Antibody Fv design against a Treponema DUF3791 protein

The target is a DUF3791 domain-containing protein from Treponema. Its site consists mainly of helices and a connecting loop, where exposed hydrophobic side chains lie among acidic ones.

Target sequence: MNESMQITFMQLRIIRMFAQKMNNSISQAASLLYENGALNFIRQCFDSLHLEGDEGVYEDVERFLNAKGVTVNA

Starting Fv: VH: QVQLQQPGAELVKPGASVKVSCKASGYTITNNFMYWVKQRPGQGLEWIGRIYPDFGYINYNQKFKGKATLTVDKSSSTAYMQLSSLTSEDSAVYYCAIMTLGPSIDIDYWGQGTSVTVSS VL: DIVMTQSQKFMSTSVGDRVSVTCKASQNVNNYVAWYQQKPGQSPKALIYSASNRVSGVPDRFTGSGSGTDFTLTISNVQSEDLAEYFCQQSRSSRNTFGAGTKLELK

Predicted complex (target, then binder):
Amino acid sequence: MNESMQITFMQLRIIRMFAQKMNNSISQAASLLYENGALNFIRQCFDSLHLEGDEGVYEDVERFLNAKGVTVNA
Amino acid sequence: QVQLQQPGAELVKPGASVKVSCKASGYTITNNFMYWVKQRPGQGLEWIGRIYPDFGYINYNQKFKGKATLTVDKSSSTAYMQLSSLTSEDSAVYYCAIMTLGPSIDIDYWGQGTSVTVSS
Amino acid sequence: DIVMTQSQKFMSTSVGDRVSVTCKASQNVNNYVAWYQQKPGQSPKALIYSASNRVSGVPDRFTGSGSGTDFTLTISNVQSEDLAEYFCQQSRSSRNTFGAGTKLELK
């Protein structure tokens, strides 16, 4: 599996985790992450983020969004 | 070649602050994670936090919130860790590091460490 | 926090031997474990990431194995330059934690 596909799979797993946490649709979570630069954050930081479990990556993305003033509610 | 240059030692008084520098050469630090790690004899390694300057991202180990402050000066390619309200528990060697490990790129660069000694 | 336990603080071995350094996580960390080597007077150096992937330039006598809670760094054909301290680290969560280290000593 090439790196571009691995990045996409990580993005999709994180989108699903955010959708579940926010009780939103996959589409709504994807839009939120895309519009606020979180998907690009995952892409640019993949060489470091892939060393973490999905929970760690989720926490990093949540912190990234919080720093931009985006609050994620359960 | 990539180098992370840290001062060898800092001698400071209890209650003061110290700012440990980490100057990068041969590598762009603004678009990568920079990690800071504490090492005390017999206590192993502790992750302090990491910073990704281009995204304005900082993640602190909860244990070090309020103790450590991470910043980067982009113009000098220098990362900094400030330790405040120093006590003897802060006496340690502190490392800065860049770690991006994967099938395409293995980048594992560490500074030589800064020995911070807090003494009255 | 996830506690990483290296039960042996010291291990003695001889050149040419095979030695295994163990690390146990307090909860499941899947394969998100790294191993570091620190030689006396030097900074740490990554050897293994994601439990079993060797960092580029690390000799193939270093092998990482395990998943879940039990992890092993195996050094086959130990060399005199392998005298060092070895640390495991988990990164399943963003709060990375390290084992306390195992010092490998040559007889």

Binder residues are marked HC (heavy chain) or LC (light chain), and all others belong to the target. Numbering is sequential along each chain. All structures and binding effects are computed, not measured. Each round is compared with the parent sequence, the best design up to that point.

Round 1 makes the framework replacement LC Tyr49Pro, which is expected to lower affinity. The tyrosine rests against target Leu51, and the variant cannot be placed reliably. Proline probably removes that hydrophobic cover and may also distort the framework.

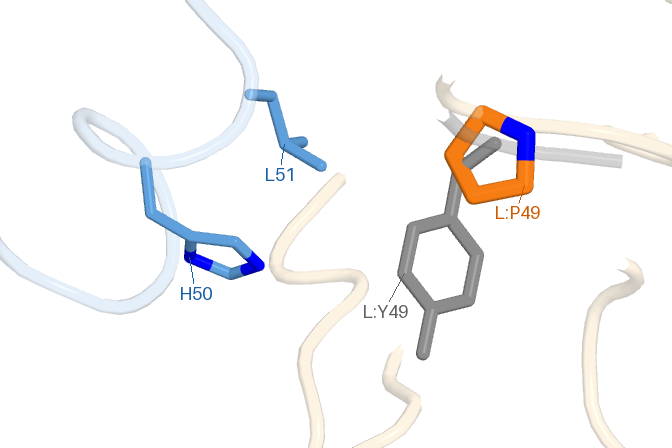
LC Tyr49Pro, with the old side chain in gray, the new one in orange and target His50 and Leu51 in blue. These views use one predicted model apiece and draw its polar contacts as dashes; a bond that most other predictions lack is treated as absent in the text.

Round 2 combines HC Phe33Trp, HC Ile58Val, HC Thr100Phe and LC Tyr49Ile. Engagement with the target likely fades sharply. In the parent sequence, HC Phe33 lies against Cys45, Ser48 and Leu49, HC Ile58 grazes Arg63, HC Thr100 meets Asp47 and LC Tyr49 covers Leu51. No dependable complex emerges, and the loss cannot be assigned to any one replacement.

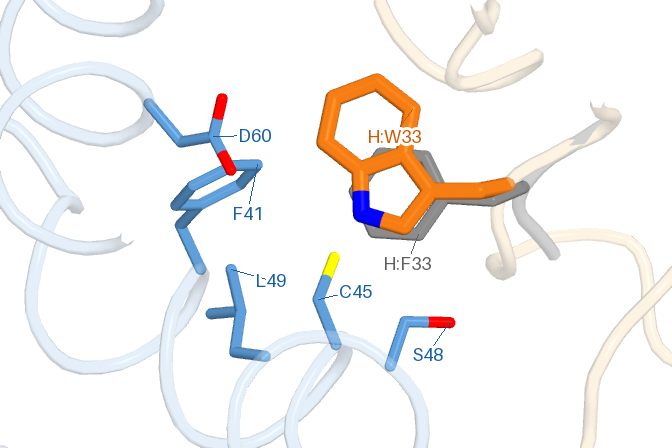
HC Phe33Trp with target Phe41, Cys45, Ser48, Leu49 and Asp60.

In round 3, the predicted outcome of LC Ser93Asp is an essentially unchanged complex. This CDR-L3 serine only brushes Gly56 and Glu59, and aspartate stays similarly peripheral while also skimming Glu55. Neighboring LC Arg92 gains packing against Glu55, without evident benefit.

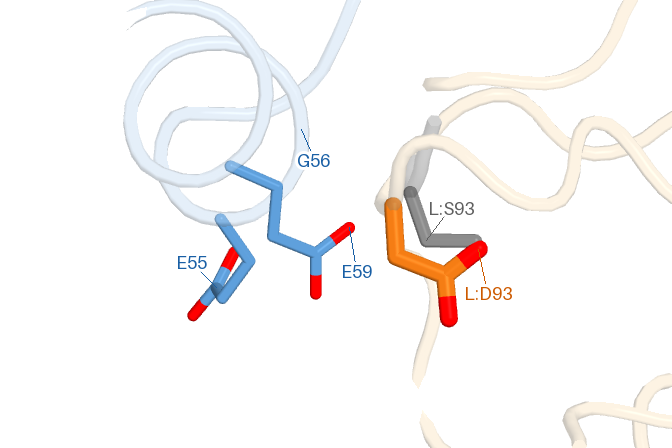
LC Ser93Asp with target Glu55, Gly56 and Glu59.

Think of LC Ser93Glu, in round 4, as neutral for predicted binding. Glutamate brings a negative charge near Glu59, but LC Ser94 gains a hydrogen bond to Arg63, and HC Lys65 no longer sits near that like-charged arginine. These effects may cancel. The serine stays.

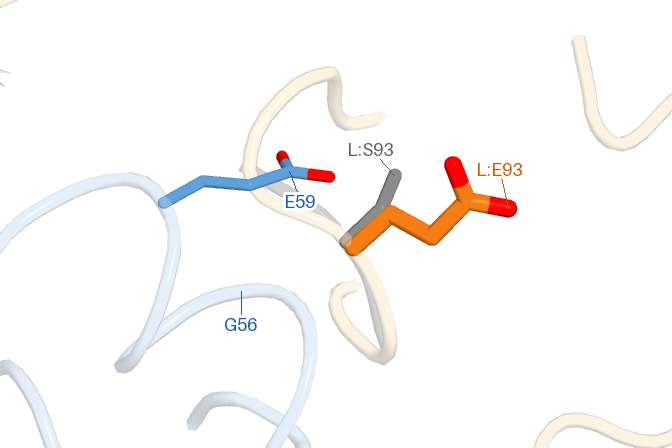
LC Ser93Glu with target Gly56 and Glu59.

Applied to the parent sequence in round 5, LC Tyr32Gln strongly disfavors modelled binding. The CDR-L1 tyrosine lies across Leu51, Glu52 and Gly53, and the variant has no well-defined placement. A flexible, polar glutamine probably cannot replace the ring's broad packing surface.

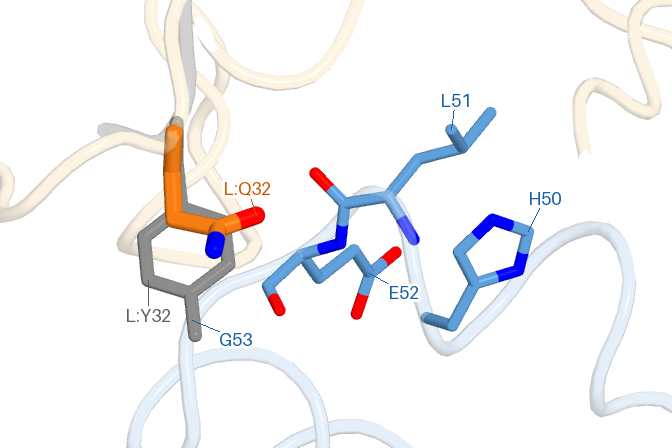
LC Tyr32Gln with target His50, Leu51, Glu52 and Gly53.

Round 6 makes HC Thr100Lys in CDR-H3, which is expected to raise affinity. Both residues contact Asp47, and HC Ile105 now packs there too. A positive side chain beside this aspartate plausibly improves charge complementarity. The replacement is carried forward.

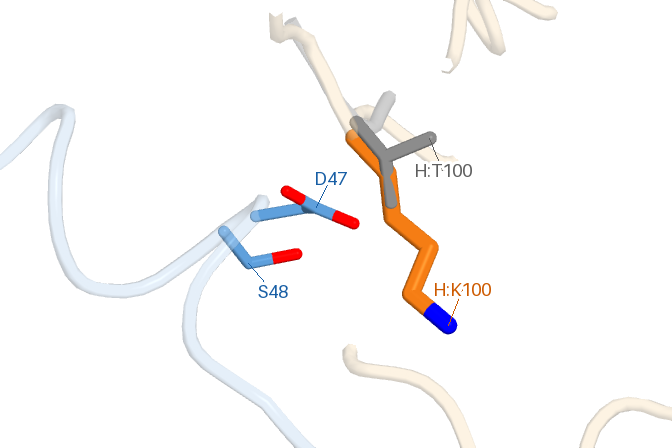
HC Thr100Lys with target Asp47 and Ser48.

In round 7, the LC Ser91His variant's engagement likely fades. The CDR-L3 serine hydrogen-bonds to the backbone of Leu51, while its own backbone pairs with that of Gly53. Histidine keeps both bonds and adds packing against Leu51 and Glu52, so the contacts do not explain the decline.

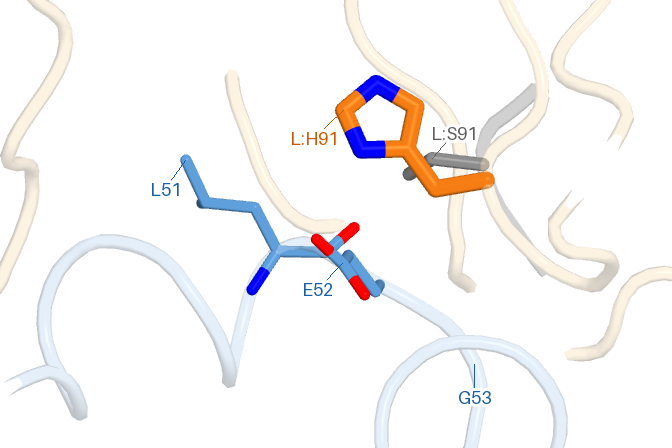
LC Ser91His with target Leu51, Glu52 and Gly53.

In round 8, the computed outcome of LC Ser91Tyr is a greatly destabilized complex. Serine fits closely against the target backbone at Leu51 and Gly53, whereas the tyrosine variant yields no trustworthy arrangement. Together with the histidine result, this suggests there is little room for a ring.

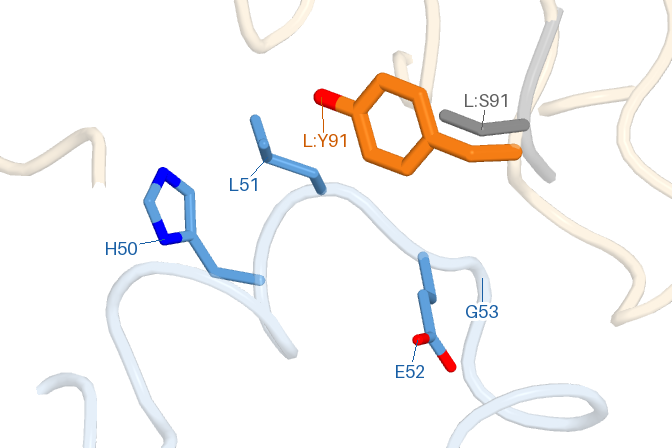
LC Ser91Tyr with target His50, Leu51, Glu52 and Gly53.

Round 9 pairs HC Gly102Ser with LC Ser91Glu, a downgrade to predicted binding. HC Ser102 packs against His50, which glycine hardly reaches. LC Glu91 keeps the Gly53 bond but trades the Leu51 hydrogen bond for packing. The binder shifts, and LC Arg92 loses its backbone bond to Gly53. A larger, acidic residue may suit this spot poorly, though neither replacement is tested alone.

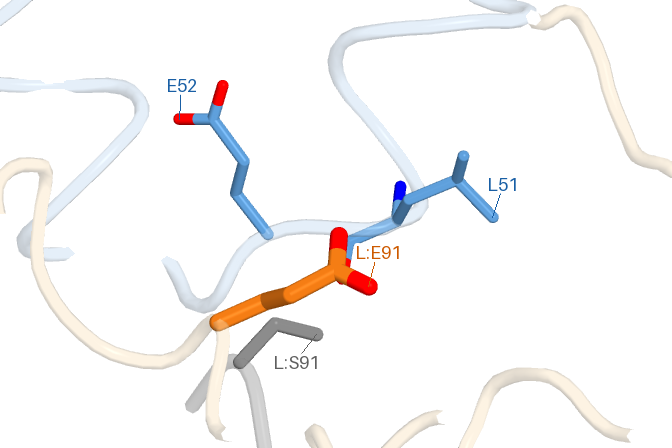
LC Ser91Glu with target Leu51 and Glu52.

Applied together in round 10, HC Phe33Arg, HC Phe55Ile, HC Tyr57Lys and LC Tyr32Leu strongly disfavor modelled binding. All remove aromatic rings from the interface. HC Phe33 and HC Tyr57 both contact Phe41, HC Phe55 and HC Tyr57 both contact Phe64, and LC Tyr32 covers Glu52 and Gly53. The variant cannot be positioned with confidence. Placing charges against hydrophobic surface is a plausible cause, but the individual effects are unresolved.

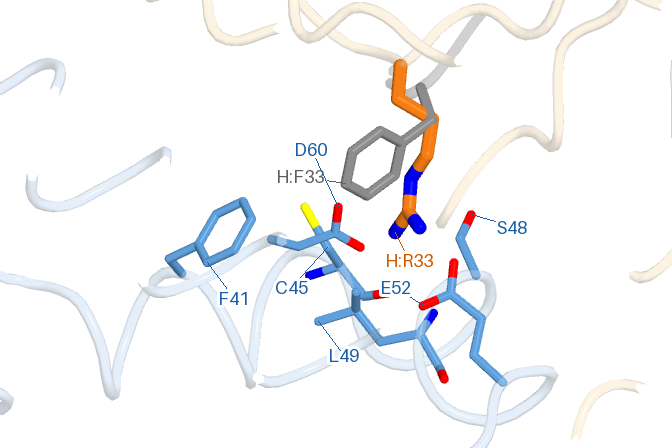
HC Phe33Arg, with the variant laid onto the earlier design's pose, near target Phe41, Cys45, Ser48 and Leu49.

Round 11 makes HC Phe55Leu in CDR-H2, which is expected to raise affinity greatly. In the parent sequence the phenylalanine leans on Phe64 and Lys68, whereas leucine settles against Phe41 and Gln44. Its shape seems to fit there well enough to outweigh the loss of HC Leu101's backbone bond to Asp47 and HC Ile105's packing with the same residue. Leucine joins the parent sequence.

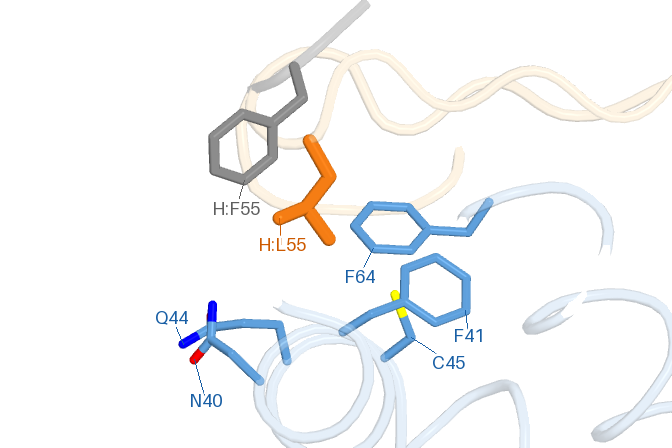
HC Phe55Leu, with the old binder laid onto the new pose, near target Phe41, Gln44, Cys45 and Phe64.

With HC Leu101Tyr and LC Asn96His in round 12, engagement likely intensifies. HC Tyr101 preserves leucine's backbone hydrogen bond to His50 and its contact with Leu51. LC Asn96 has no stable target partner, while histidine packs against Glu52 and hydrogen-bonds to it. That contact may contribute, but the pair is only tested together. Both are carried forward.

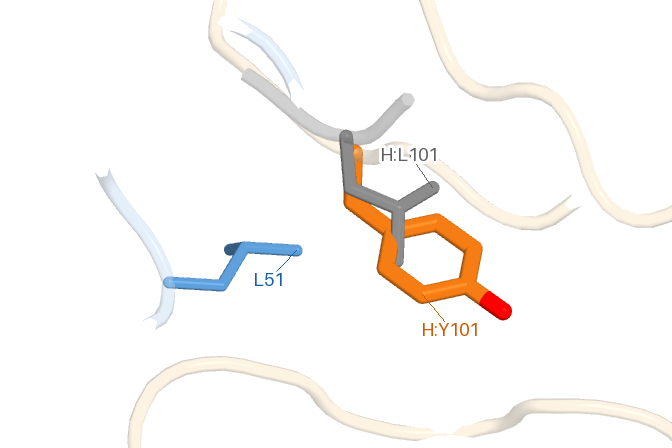
HC Leu101Tyr with target Leu51.

In round 13, HC Asp106Thr is predicted to leave the complex about as stable as before. Neither residue makes lasting contact with the target from this CDR-H3 position, which probably explains the tolerance. The aspartate stays.

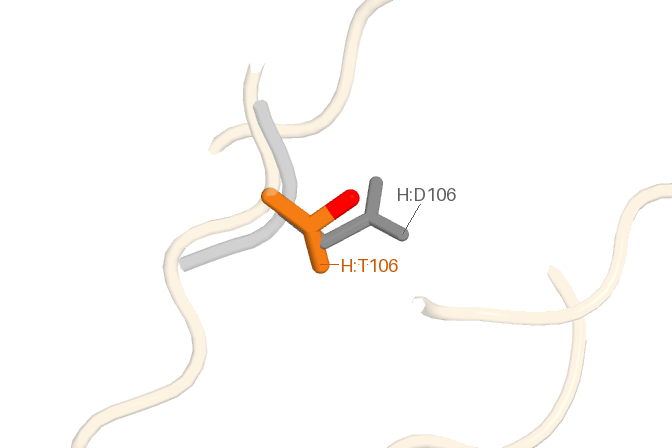
HC Asp106Thr, with no target residue close enough to draw.

Think of HC Lys100Pro, in round 14, as a downgrade to expected binding. Lysine's packing with Asp47 dwindles to a glancing contact, although LC Ser91 gains packing against Glu52. Proline lacks lysine's reach and charge and restricts the loop backbone, any of which could matter.

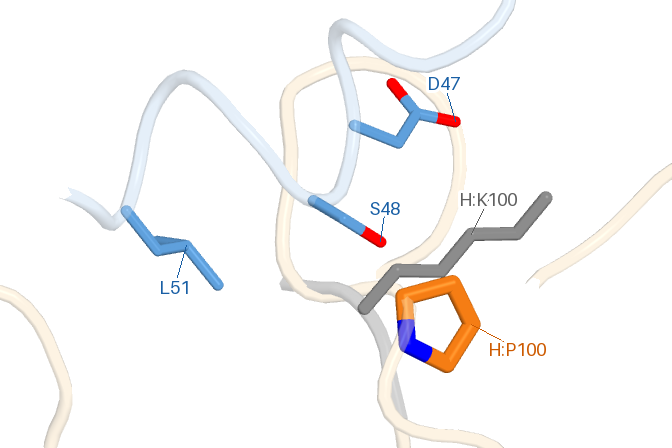
HC Lys100Pro with target Asp47, Ser48 and Leu51.

Applied to the parent sequence in round 15, HC Leu55Val strongly disfavors predicted binding. Valine contacts Phe64, Ala67 and Lys68 instead of Phe41 and Gln44. HC Phe33 and HC Tyr52 pick up contact with Phe41, but LC Arg92 loses its Glu55 salt bridge and Gly56 backbone bond. Since phenylalanine and valine both trail leucine, shape appears to matter beyond hydrophobicity alone.

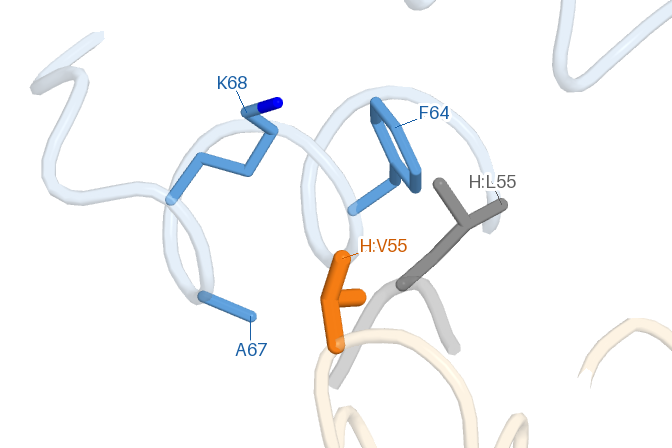
HC Leu55Val, with the old binder laid onto the new pose, near target Phe64, Ala67 and Lys68.

Round 16 combines HC Gly56Asp, HC Met99Lys, HC Ser104Tyr and LC Ser93Thr, which together are expected to raise affinity. HC position 56 still has no persistent target contact, and HC position 99 still only grazes Ser48. HC Tyr104, unlike serine, reaches Glu3, packing against it and hydrogen-bonding to its backbone. LC Thr93 rests against Glu55, where serine's contacts are all marginal. Hydrogen bonds also appear from the HC Gly102 backbone to His50 and from LC Ser94 to Arg63. The wider interface may explain the gain, though no replacement is isolated. All four are kept.

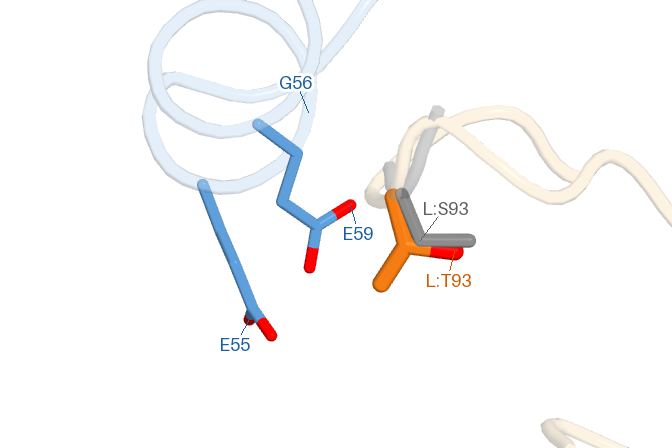
LC Ser93Thr with target Glu55, Gly56 and Glu59.

The best design is that of round 16, which has a confidently modelled interface and is predicted to bind far better than the starting Fv. Its HC carries Phe55Leu, Gly56Asp, Met99Lys, Thr100Lys, Leu101Tyr and Ser104Tyr, and its LC carries Ser93Thr and Asn96His.

Final Fv: VH: QVQLQQPGAELVKPGASVKVSCKASGYTITNNFMYWVKQRPGQGLEWIGRIYPDLDYINYNQKFKGKATLTVDKSSSTAYMQLSSLTSEDSAVYYCAIKKYGPYIDIDYWGQGTSVTVSS VL: DIVMTQSQKFMSTSVGDRVSVTCKASQNVNNYVAWYQQKPGQSPKALIYSASNRVSGVPDRFTGSGSGTDFTLTISNVQSEDLAEYFCQQSRTSRHTFGAGTKLELK

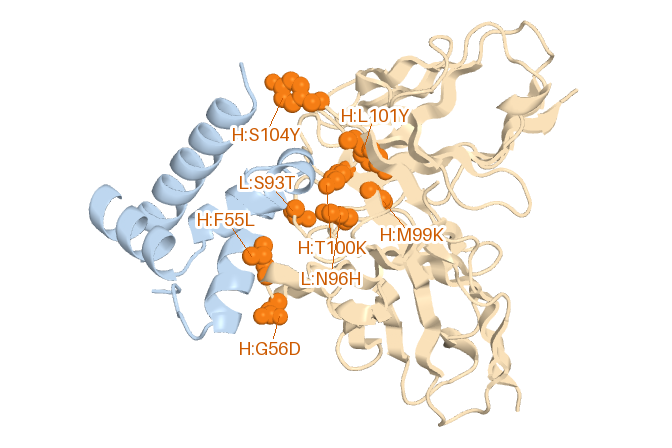
The final complex, with the target pale blue, the binder pale orange and side chains that differ from the start as orange spheres.

The predictions favor a binder that covers the target's hydrophobic patches and meets its acidic residues with basic or hydrogen-bonding partners. Around Phe41, Cys45 and Phe64, that means leucine at HC 55 alongside the aromatic HC Phe33, HC Tyr52 and HC Tyr57. Around Leu51 to Gly53, it means tyrosines at LC 32 and LC 49 and a small hydrogen-bonding serine at LC 91. In the final model, HC Lys100 forms a salt bridge with Asp47, HC Arg50 with Glu52 and Asp60, and LC Arg92 with Glu55. LC His96, LC Thr93 and HC Tyr104 add contacts, but are supported only in combinations.

LC 93 and HC 106 tolerate the replacements tried. The predictions argue against valine or phenylalanine at HC 55, bulky residues at LC 91, proline at LC 49 or HC 100, and stripping the aromatic cover from Leu51 and the adjoining loop.